Design review of an antibody Fv against an HTH cro/C1-type domain-containing protein

The target is an HTH cro/C1-type domain-containing protein: MITVNLDVLLAERKMTSKTLAQRIGITPANLSILKTGKARGIRFETLAKLCHELNCQPGDILEYQEDDSNALQ

The starting Fv, numbered sequentially along each chain, is: VH: EVQLVQSGAEVKKPGESLKISCKGSGYIFTNSHIGWVRQMPGKGLEWMGDINPYFLSKYYSEKFKVQVTISADKSISTAYLQWSSLKASDTAMYYCARNSKQNGNGFAYWGQGTLVTVSS VL: DIVMTQTPLSLSVTPGQPASISCRSSQSLQDKKGNRRLHWYLQKPGQSPQLLIYEASNRFEGVPDRFSGSGSGTDFTLKISRVEAEDVGVYYCMQYLLFPITFGQGTKVEIK

Modelled complex:
Amino acid sequence: MITVNLDVLLAERKMTSKTLAQRIGITPANLSILKTGKARGIRFETLAKLCHELNCQPGDILEYQEDDSNALQ
Amino acid sequence: EVQLVQSGAEVKKPGESLKISCKGSGYIFTNSHIGWVRQMPGKGLEWMGDINPYFLSKYYSEKFKVQVTISADKSISTAYLQWSSLKASDTAMYYCARNSKQNGNGFAYWGQGTLVTVSS
Amino acid sequence: DIVMTQTPLSLSVTPGQPASISCRSSQSLQDKKGNRRLHWYLQKPGQSPQLLIYEASNRFEGVPDRFSGSGSGTDFTLKISRVEAEDVGVYYCMQYLLFPITFGQGTKVEIK
Repeated sequence: MITVNLDVLLAERKMTSKTLAQRIGITPANLSILKTGKARGIRFETLAKLCHELNCQPGDILEYQEDDSNALQ
Repeated sequence: EVQLVQSGAEVKKPGESLKISCKGSGYIFTNSHIGWVRQMPGKGLEWMGDINPYFLSKYYSEKFKVQVTISADKSISTAYLQWSSLKASDTAMYYCARNSKQNGNGFAYWGQGTLVTVSS
Repeated sequence: DIVMTQTPLSLSVTPGQPASISCRSSQSLQDKKGNRRLHWYLQKPGQSPQLLIYEASNRFEGVPDRFSGSGSGTDFTLKISRVEAEDVGVYYCMQYLLFPITFGQGTKVEIK
């Protein structure tokens, strides 16, 4: 599954999710949906705004997790 | 060619205000964060803060948060560092630098520096 | 705050000989993906700093290949394989992992 790693980036910059939402012009509710993994997708425009403000690459925000591995759990 | 050109040297008295500038050219100014770095006489480099000129969002080192104001004017591709009341301890060289995401957020390009001297 | 400690603080090198500068951080500079958020700068006498090495080991454009960077975690090294007169100045390491961004104290490199 795709996970969204905004909490780490926000902590590194000493920024709240509310502040990030205000800076890039999206609602705190929409950012919360994205941050909690409940979003069905992300627009490239929104991803670009996040990368621009957080000074990072898309791969710092999005990560593929291999949950259906044959590994023993 | 990417260039950051800073305003000229300043000689000031304690209590005076000052605004120094950093003009970027050779790239899209709003695409990159600009950092401000202080170097006191004979000392090392200190990060003061960054600005994202696209959203005008600011990031301050706690040490400098109440001492200076960082701002930008996108229409003239210029970032600013500003004091409302200078102190003798503000005597230093001040650099602006362009953050480069392609270089791991290293400061790839630097202005020439602005020497600020504060004395009676 | 991440504390960056450079050793030595001063280095006197015979022309043509190697030089090595250490930078140690108070915590790991590797992000979640393993990227090393450590950069090296040179400030030549009377000049602005210039980027030499980014992300521990990548030379910035135009930097001679006698400069190399290595390390991981909390320990990083800048090496100059053969020091030239133009390499004189103060070398700084910098971390860009956690705010506030912090520099090492600097290592002054001189010829002689």

All structures and binding changes here are computational predictions, not measurements.

Trial 1 makes VH Q102→K + VL Q30→V + VL D31→N + VL F99→Y. Neither glutamine has a steady contact, VL D31 sits near the like-charged target D60, and VL F99 meets target E12 and R13. On a quick pass, the set seems binding-neutral in the model, so the parent sequence stays. VL Y99 keeps the same contacts. VL N31 removes the repulsion, but VL R37 loses its salt bridge to target D60, perhaps cancelling any benefit.

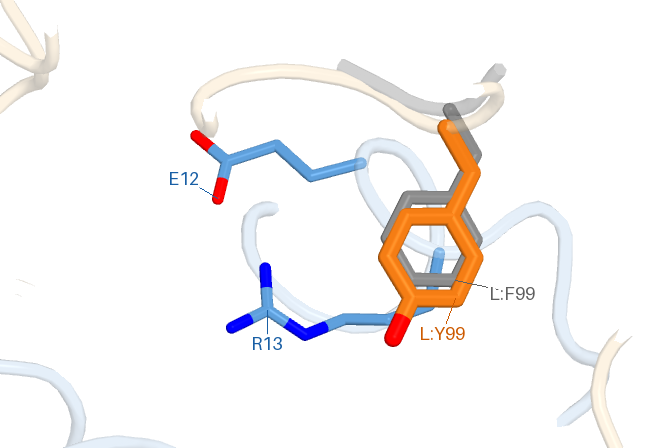
VL F99→Y beside target E12 and R13, with the old side chain gray, the new one orange and target residues blue. These views use one predicted model apiece and draw its polar contacts as dashes; the text follows the consensus of the predictions, so the two can differ.

Trial 2 makes VH N31→Q + VH H33→L + VH N52→K. VH N31 grazes target H52, while VH H33 and N52 hydrogen-bond to its backbone and also reach target N55 and E53, respectively. Compared with the parent sequence, this binder shows a large loss of predicted affinity. No reliable pose emerges, though leucine plainly cannot supply the histidine's hydrogen bond.

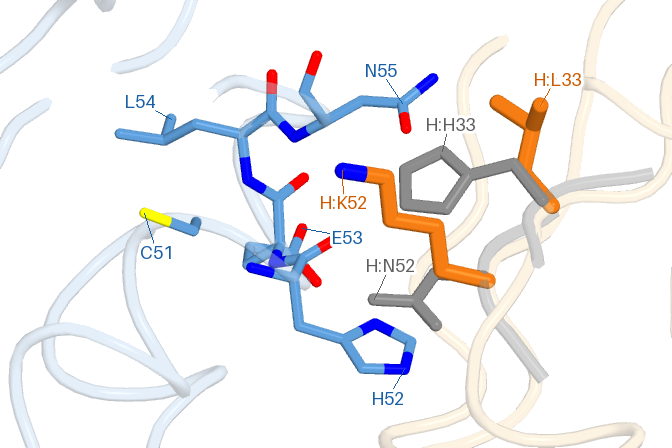
VH N52→K and VH H33→L, overlaid on the parent pose near target C51 to N55.

Trial 3 makes VH H33→W + VL K32→H. VH H33 contacts target H52 and N55, and VL K32 only brushes target N5 and V8. As a result of these swaps, predicted affinity is gained, and both enter the parent sequence. VH W33 keeps the backbone hydrogen bond and extends its packing to target E53. VL H32 settles against target N5, V8, L9 and D60, bonding to the D60 backbone. Both rings combine packing with a polar anchor, and either could explain the gain.

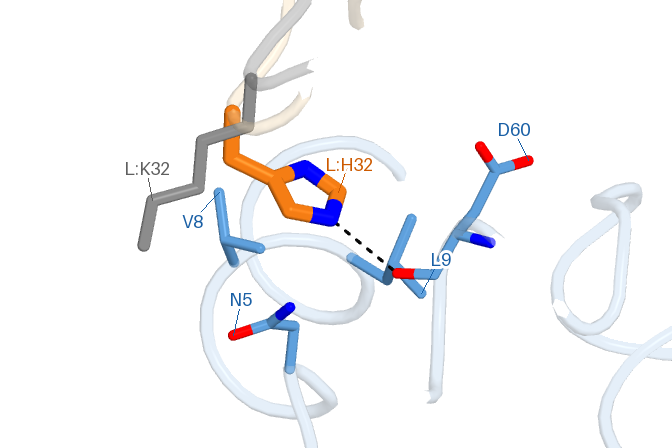
VL K32→H beside target N5, V8, L9 and D60.

Trial 4 makes VH I28→T + VH N99→D + VL K33→R. VH I28 has no lasting contact, VH N99 hydrogen-bonds to target N55, and VL K33 bonds to the target G59 backbone and touches E63. With these swaps, the modelled association seems to improve, and all three are kept. VH T28 stays uninvolved and VH D99 retains its bond. VL R33 still holds target G59 while adding packing and a salt bridge to D60. Arginine's broad charged head is a plausible cause, although it is not tested alone.

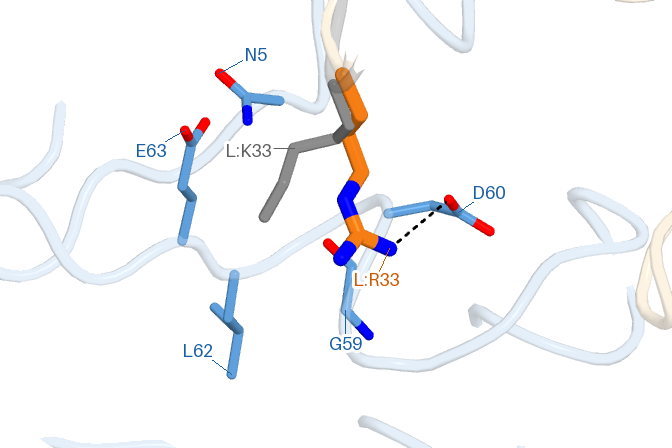
VL K33→R near target G59, D60 and E63.

Trial 5 makes VH W33→Q + VH F55→N. The tryptophan contacts target H52, E53 and N55, and the phenylalanine lies across target R23, I24, K49, H52 and E53. This variant is predicted to bind far less tightly than the parent sequence. The pose moves, leaving VH Q33 against only target N55, and VH N55 against only target E53. Small amides probably cannot cover the surface that the rings do.

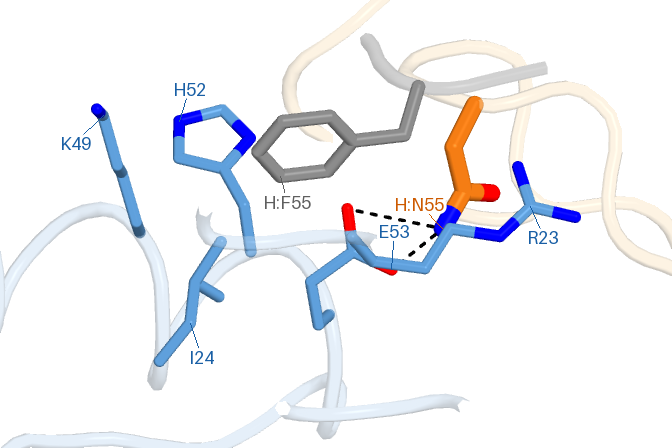
VH F55→N among target R23, I24, K49, H52 and E53.

Trial 6 makes VH F55→R + VL R33→Y + VL L98→V. VH F55 covers the patch around target I24, VL R33 pairs with target D60, and VL L98 rests on target E12. My read of the prediction is probably a large loss in affinity. There is no dependable pose, but placing arginine by target R23 and K49 while removing a salt bridge could be costly.

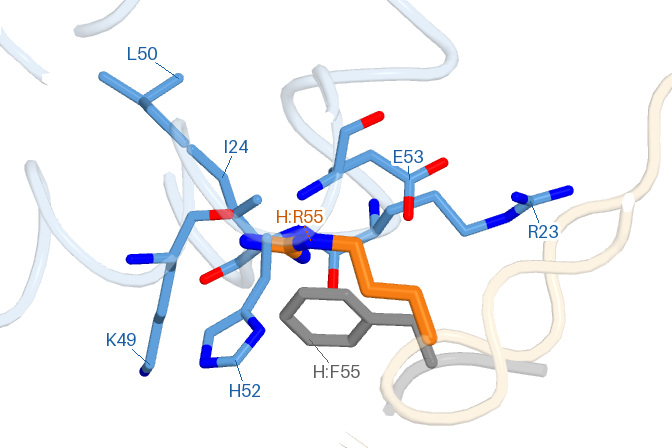
VH F55→R, overlaid on the parent pose near target R23, I24, K49 and E53.

Trial 7 makes VH W33→H + VH Q102→R + VH G106→A + VL R33→K. VH W33 bonds to target H52, VH Q102 meets target C56 and Q57, VH G106 has no steady partner, and VL R33 holds target G59 and D60. At a glance, the set seems to hurt predicted binding badly. The model finds no trustworthy pose, so contacts cannot explain it. Two swaps merely restore starting residues, which suggests that the others, or the combination, also matter.

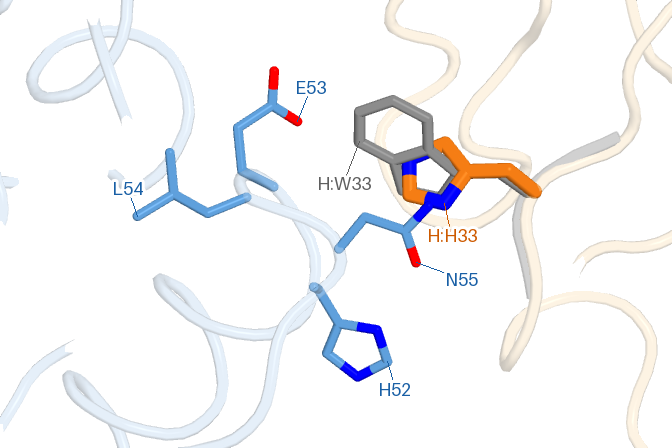
VH W33→H, overlaid on the parent pose near target H52 to N55.

Trial 8 makes VH F55→D + VH K101→Y. VH F55 covers the target I24 patch, and VH K101 sits near the like-charged target R13. Against the parent sequence, this binder shows a large drop in computed affinity. VH Y101 gains packing on target R13, N55 and C56. However, VH D55 puts an acid beside target E53, which loses its hydrogen bonds from VH N52 and S57. Repulsion and the missing ring likely outweigh the added packing.

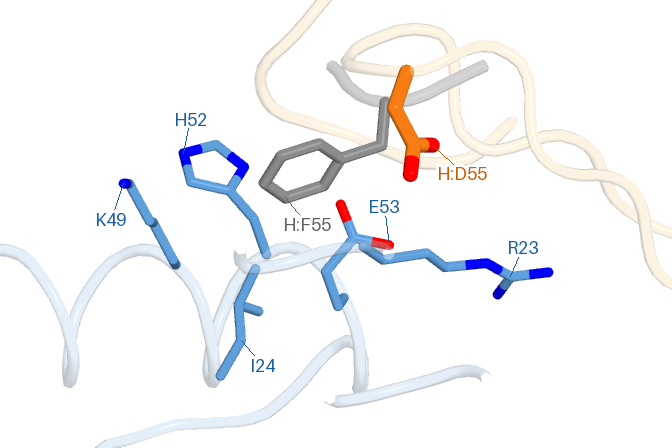
VH F55→D among target R23, I24, K49, H52 and E53.

Trial 9 makes VH Y59→W + VL N35→R + VL F60→Y + VL L98→I. VH Y59 touches target M15 and bonds to E53, VL N35 skims target D60, VL F60 has no stable contact, and VL L98 rests on target E12. Predicted affinity is gained as a result, and all four join the parent sequence. VH W59 lies against target M15 and E53 and bonds to the R13 backbone. VL R35 forms a salt bridge with target D60 as VL R37 loses its own and the VL D31 repulsion disappears. The other two swaps leave their contacts unchanged, so the larger ring and new charge are the likelier contributors.

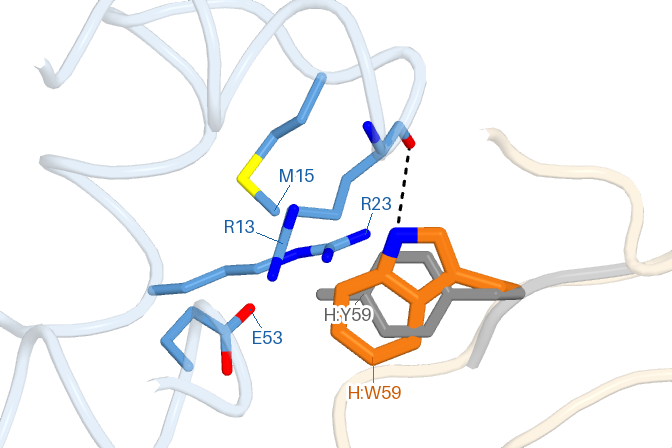
VH Y59→W beside target R13, M15, R23 and E53.

Trial 10 makes VH S57→Y + VL F99→R. The serine touches target R23 and bonds to E53, while the phenylalanine runs along target E12 to K14. With this pair, the modelled association seems to deteriorate sharply. The binder repositions, bringing VH Y57 to target K49 and VL R99 to target H52 and N55. The tyrosine's bulk, or an arginine facing target R13, may disfavor the earlier pose.

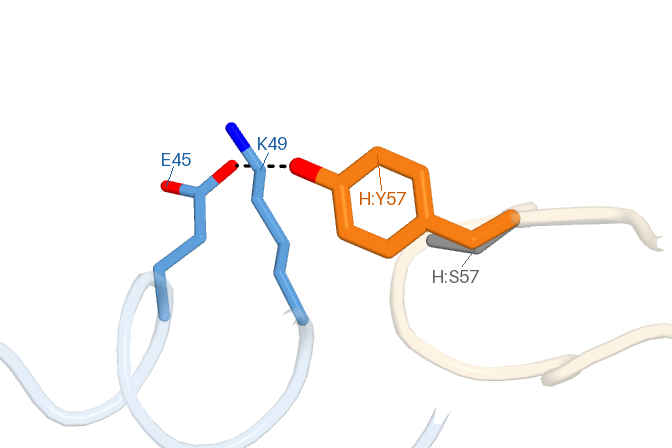
VH S57→Y near target E45 and K49, with the parent binder overlaid on the variant's pose.

Trial 11 makes VH W33→D + VL H32→E. VH W33 spans target H52 to N55, and VL H32 contacts target N5, V8 and D60. This variant is expected to bind much less tightly than the parent sequence. Its pose is uncertain, but each swap trades a ring for an acid near an acidic target residue, E53 or D60, which likely costs packing and adds repulsion.

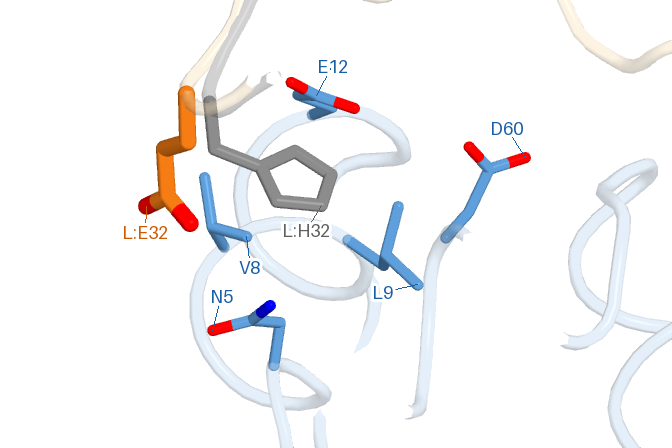
VL H32→E, overlaid on the parent pose near target N5, V8, E12 and D60.

Trial 12 makes VH F55→W + VH S57→Y + VH K101→Q. The old residues respectively cover the target I24 patch, bond to target E53 and neighbor target R13. I read the prediction as a probable large loss in affinity. VH W55 contacts only target K49 and E53, VH Y57 lies on target M15, T19 and R23, and VH Q101 touches target N55. VH N52 and W59 lose contacts with target E53, suggesting that the enlarged residues crowd this site.

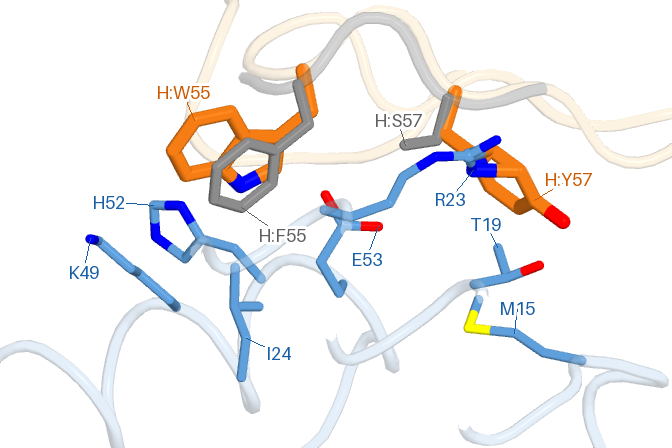
VH F55→W and VH S57→Y near target M15, T19, R23, K49 and E53.

Trial 13 makes VH N31→D + VH W59→Y + VL R33→K + VL F99→G. VH N31 grazes target H52, VH W59 meets target R13, M15 and E53, VL R33 pairs with target D60, and VL F99 follows target E12 to K14. On a quick pass, these swaps seem to hurt modelled binding greatly. VH D31 remains marginal, VH Y59 hardly reaches target R13, VL K33 lacks the salt bridge, and VL G99 keeps only its backbone bond to target E12. These losses probably add up.

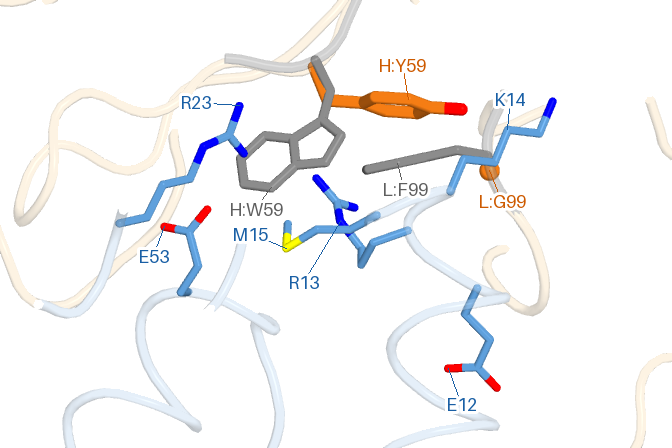
VH W59→Y and VL F99→G near target E12 to M15, R23 and E53.

Trial 14 makes VH N31→G + VH N52→Q + VH W59→F + VL R35→Y. VH N31 brushes target H52, VH N52 bonds to target H52 and E53, VH W59 bonds to the target R13 backbone, and VL R35 pairs with target D60. Relative to the parent sequence, this binder shows a loss of predicted affinity. VH G31 changes little, VH Q52 loses the hydrogen bonds, VH F59 touches target K14 instead, and VL Y35 disengages. Glutamine may be too long, while the new rings lack the old donor or charge.

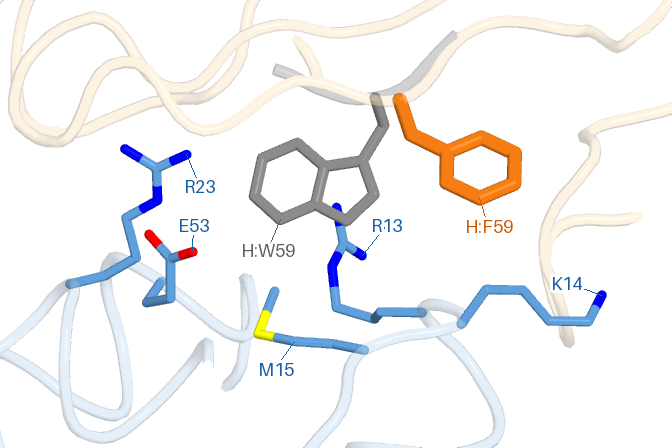
VH W59→F near target R13, K14, M15 and E53.

Trial 15 makes VH F55→D + VH S57→H + VL F99→Y. Both VH residues contact target R23 and E53, and VL F99 lies along target E12 to K14. As a result of the swaps, much predicted affinity is lost. VL Y99 preserves its contacts. VH D55 gains a salt bridge to target R23 but again faces E53, to which VH H57 makes no bond. The bridge apparently cannot make up for the lost packing and hydrogen bonds.

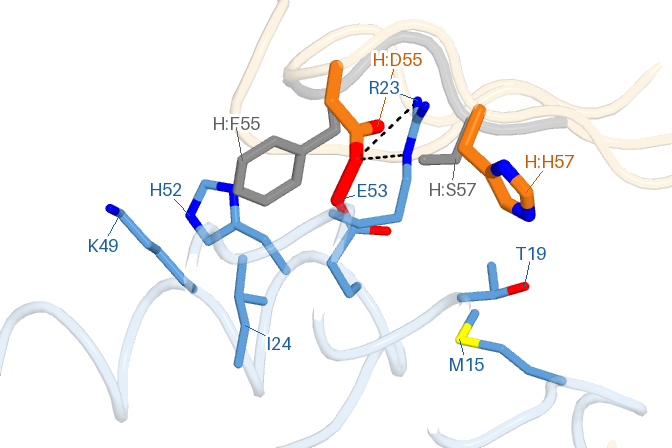
VH F55→D and VH S57→H near target R23, I24, K49 and E53.

Trial 16 makes VH K58→W + VH K101→H + VH Q102→M. VH K58 skims target R23, VH K101 neighbors target R13, and VH Q102 meets target C56 and Q57. With these swaps, the modelled association seems to hold, and the parent sequence stays. The VH W58 backbone bonds to target R23, VH H101 bonds to target R13, and VH M102 adds packing on target N55. The contacts do not explain why no gain follows.

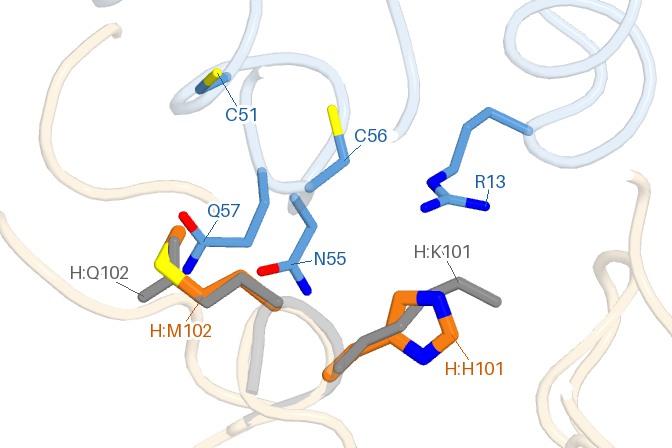
VH Q102→M and VH K101→H near target R13, N55, C56 and Q57.

The best design carries the swaps of trials 3, 4 and 9, has a confidently modelled interface, and is predicted to bind far better than the start: VH: EVQLVQSGAEVKKPGESLKISCKGSGYTFTNSWIGWVRQMPGKGLEWMGDINPYFLSKWYSEKFKVQVTISADKSISTAYLQWSSLKASDTAMYYCARDSKQNGNGFAYWGQGTLVTVSS VL: DIVMTQTPLSLSVTPGQPASISCRSSQSLQDHRGRRRLHWYLQKPGQSPQLLIYEASNRYEGVPDRFSGSGSGTDFTLKISRVEAEDVGVYYCMQYLIFPITFGQGTKVEIK

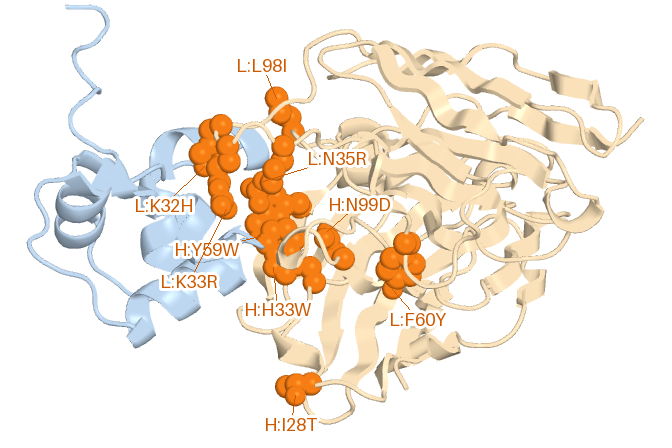
The final complex, with the target pale blue, the binder pale orange and side chains that differ from the start as orange spheres.

On VH, the predictions favor fitted rings and short polar residues around target H52 and E53. Tryptophans at VH 33 and 59 combine packing with bonds to the target backbone, phenylalanine at VH 55 covers the target I24 patch, and VH N52 and S57 hydrogen-bond to target E53. On VL, they favor histidine at 32 and arginines at 33 and 35 around target D60, with an aromatic ring at VL 99 against target R13. VH 58, 101 and 102 appear to tolerate some change.

The predictions disfavor new acids near target E53 or D60, larger residues at VH 52 or 57, and every replacement tried at VH 55, even tryptophan. Because all trials combine swaps, these preferences for single positions remain inferences.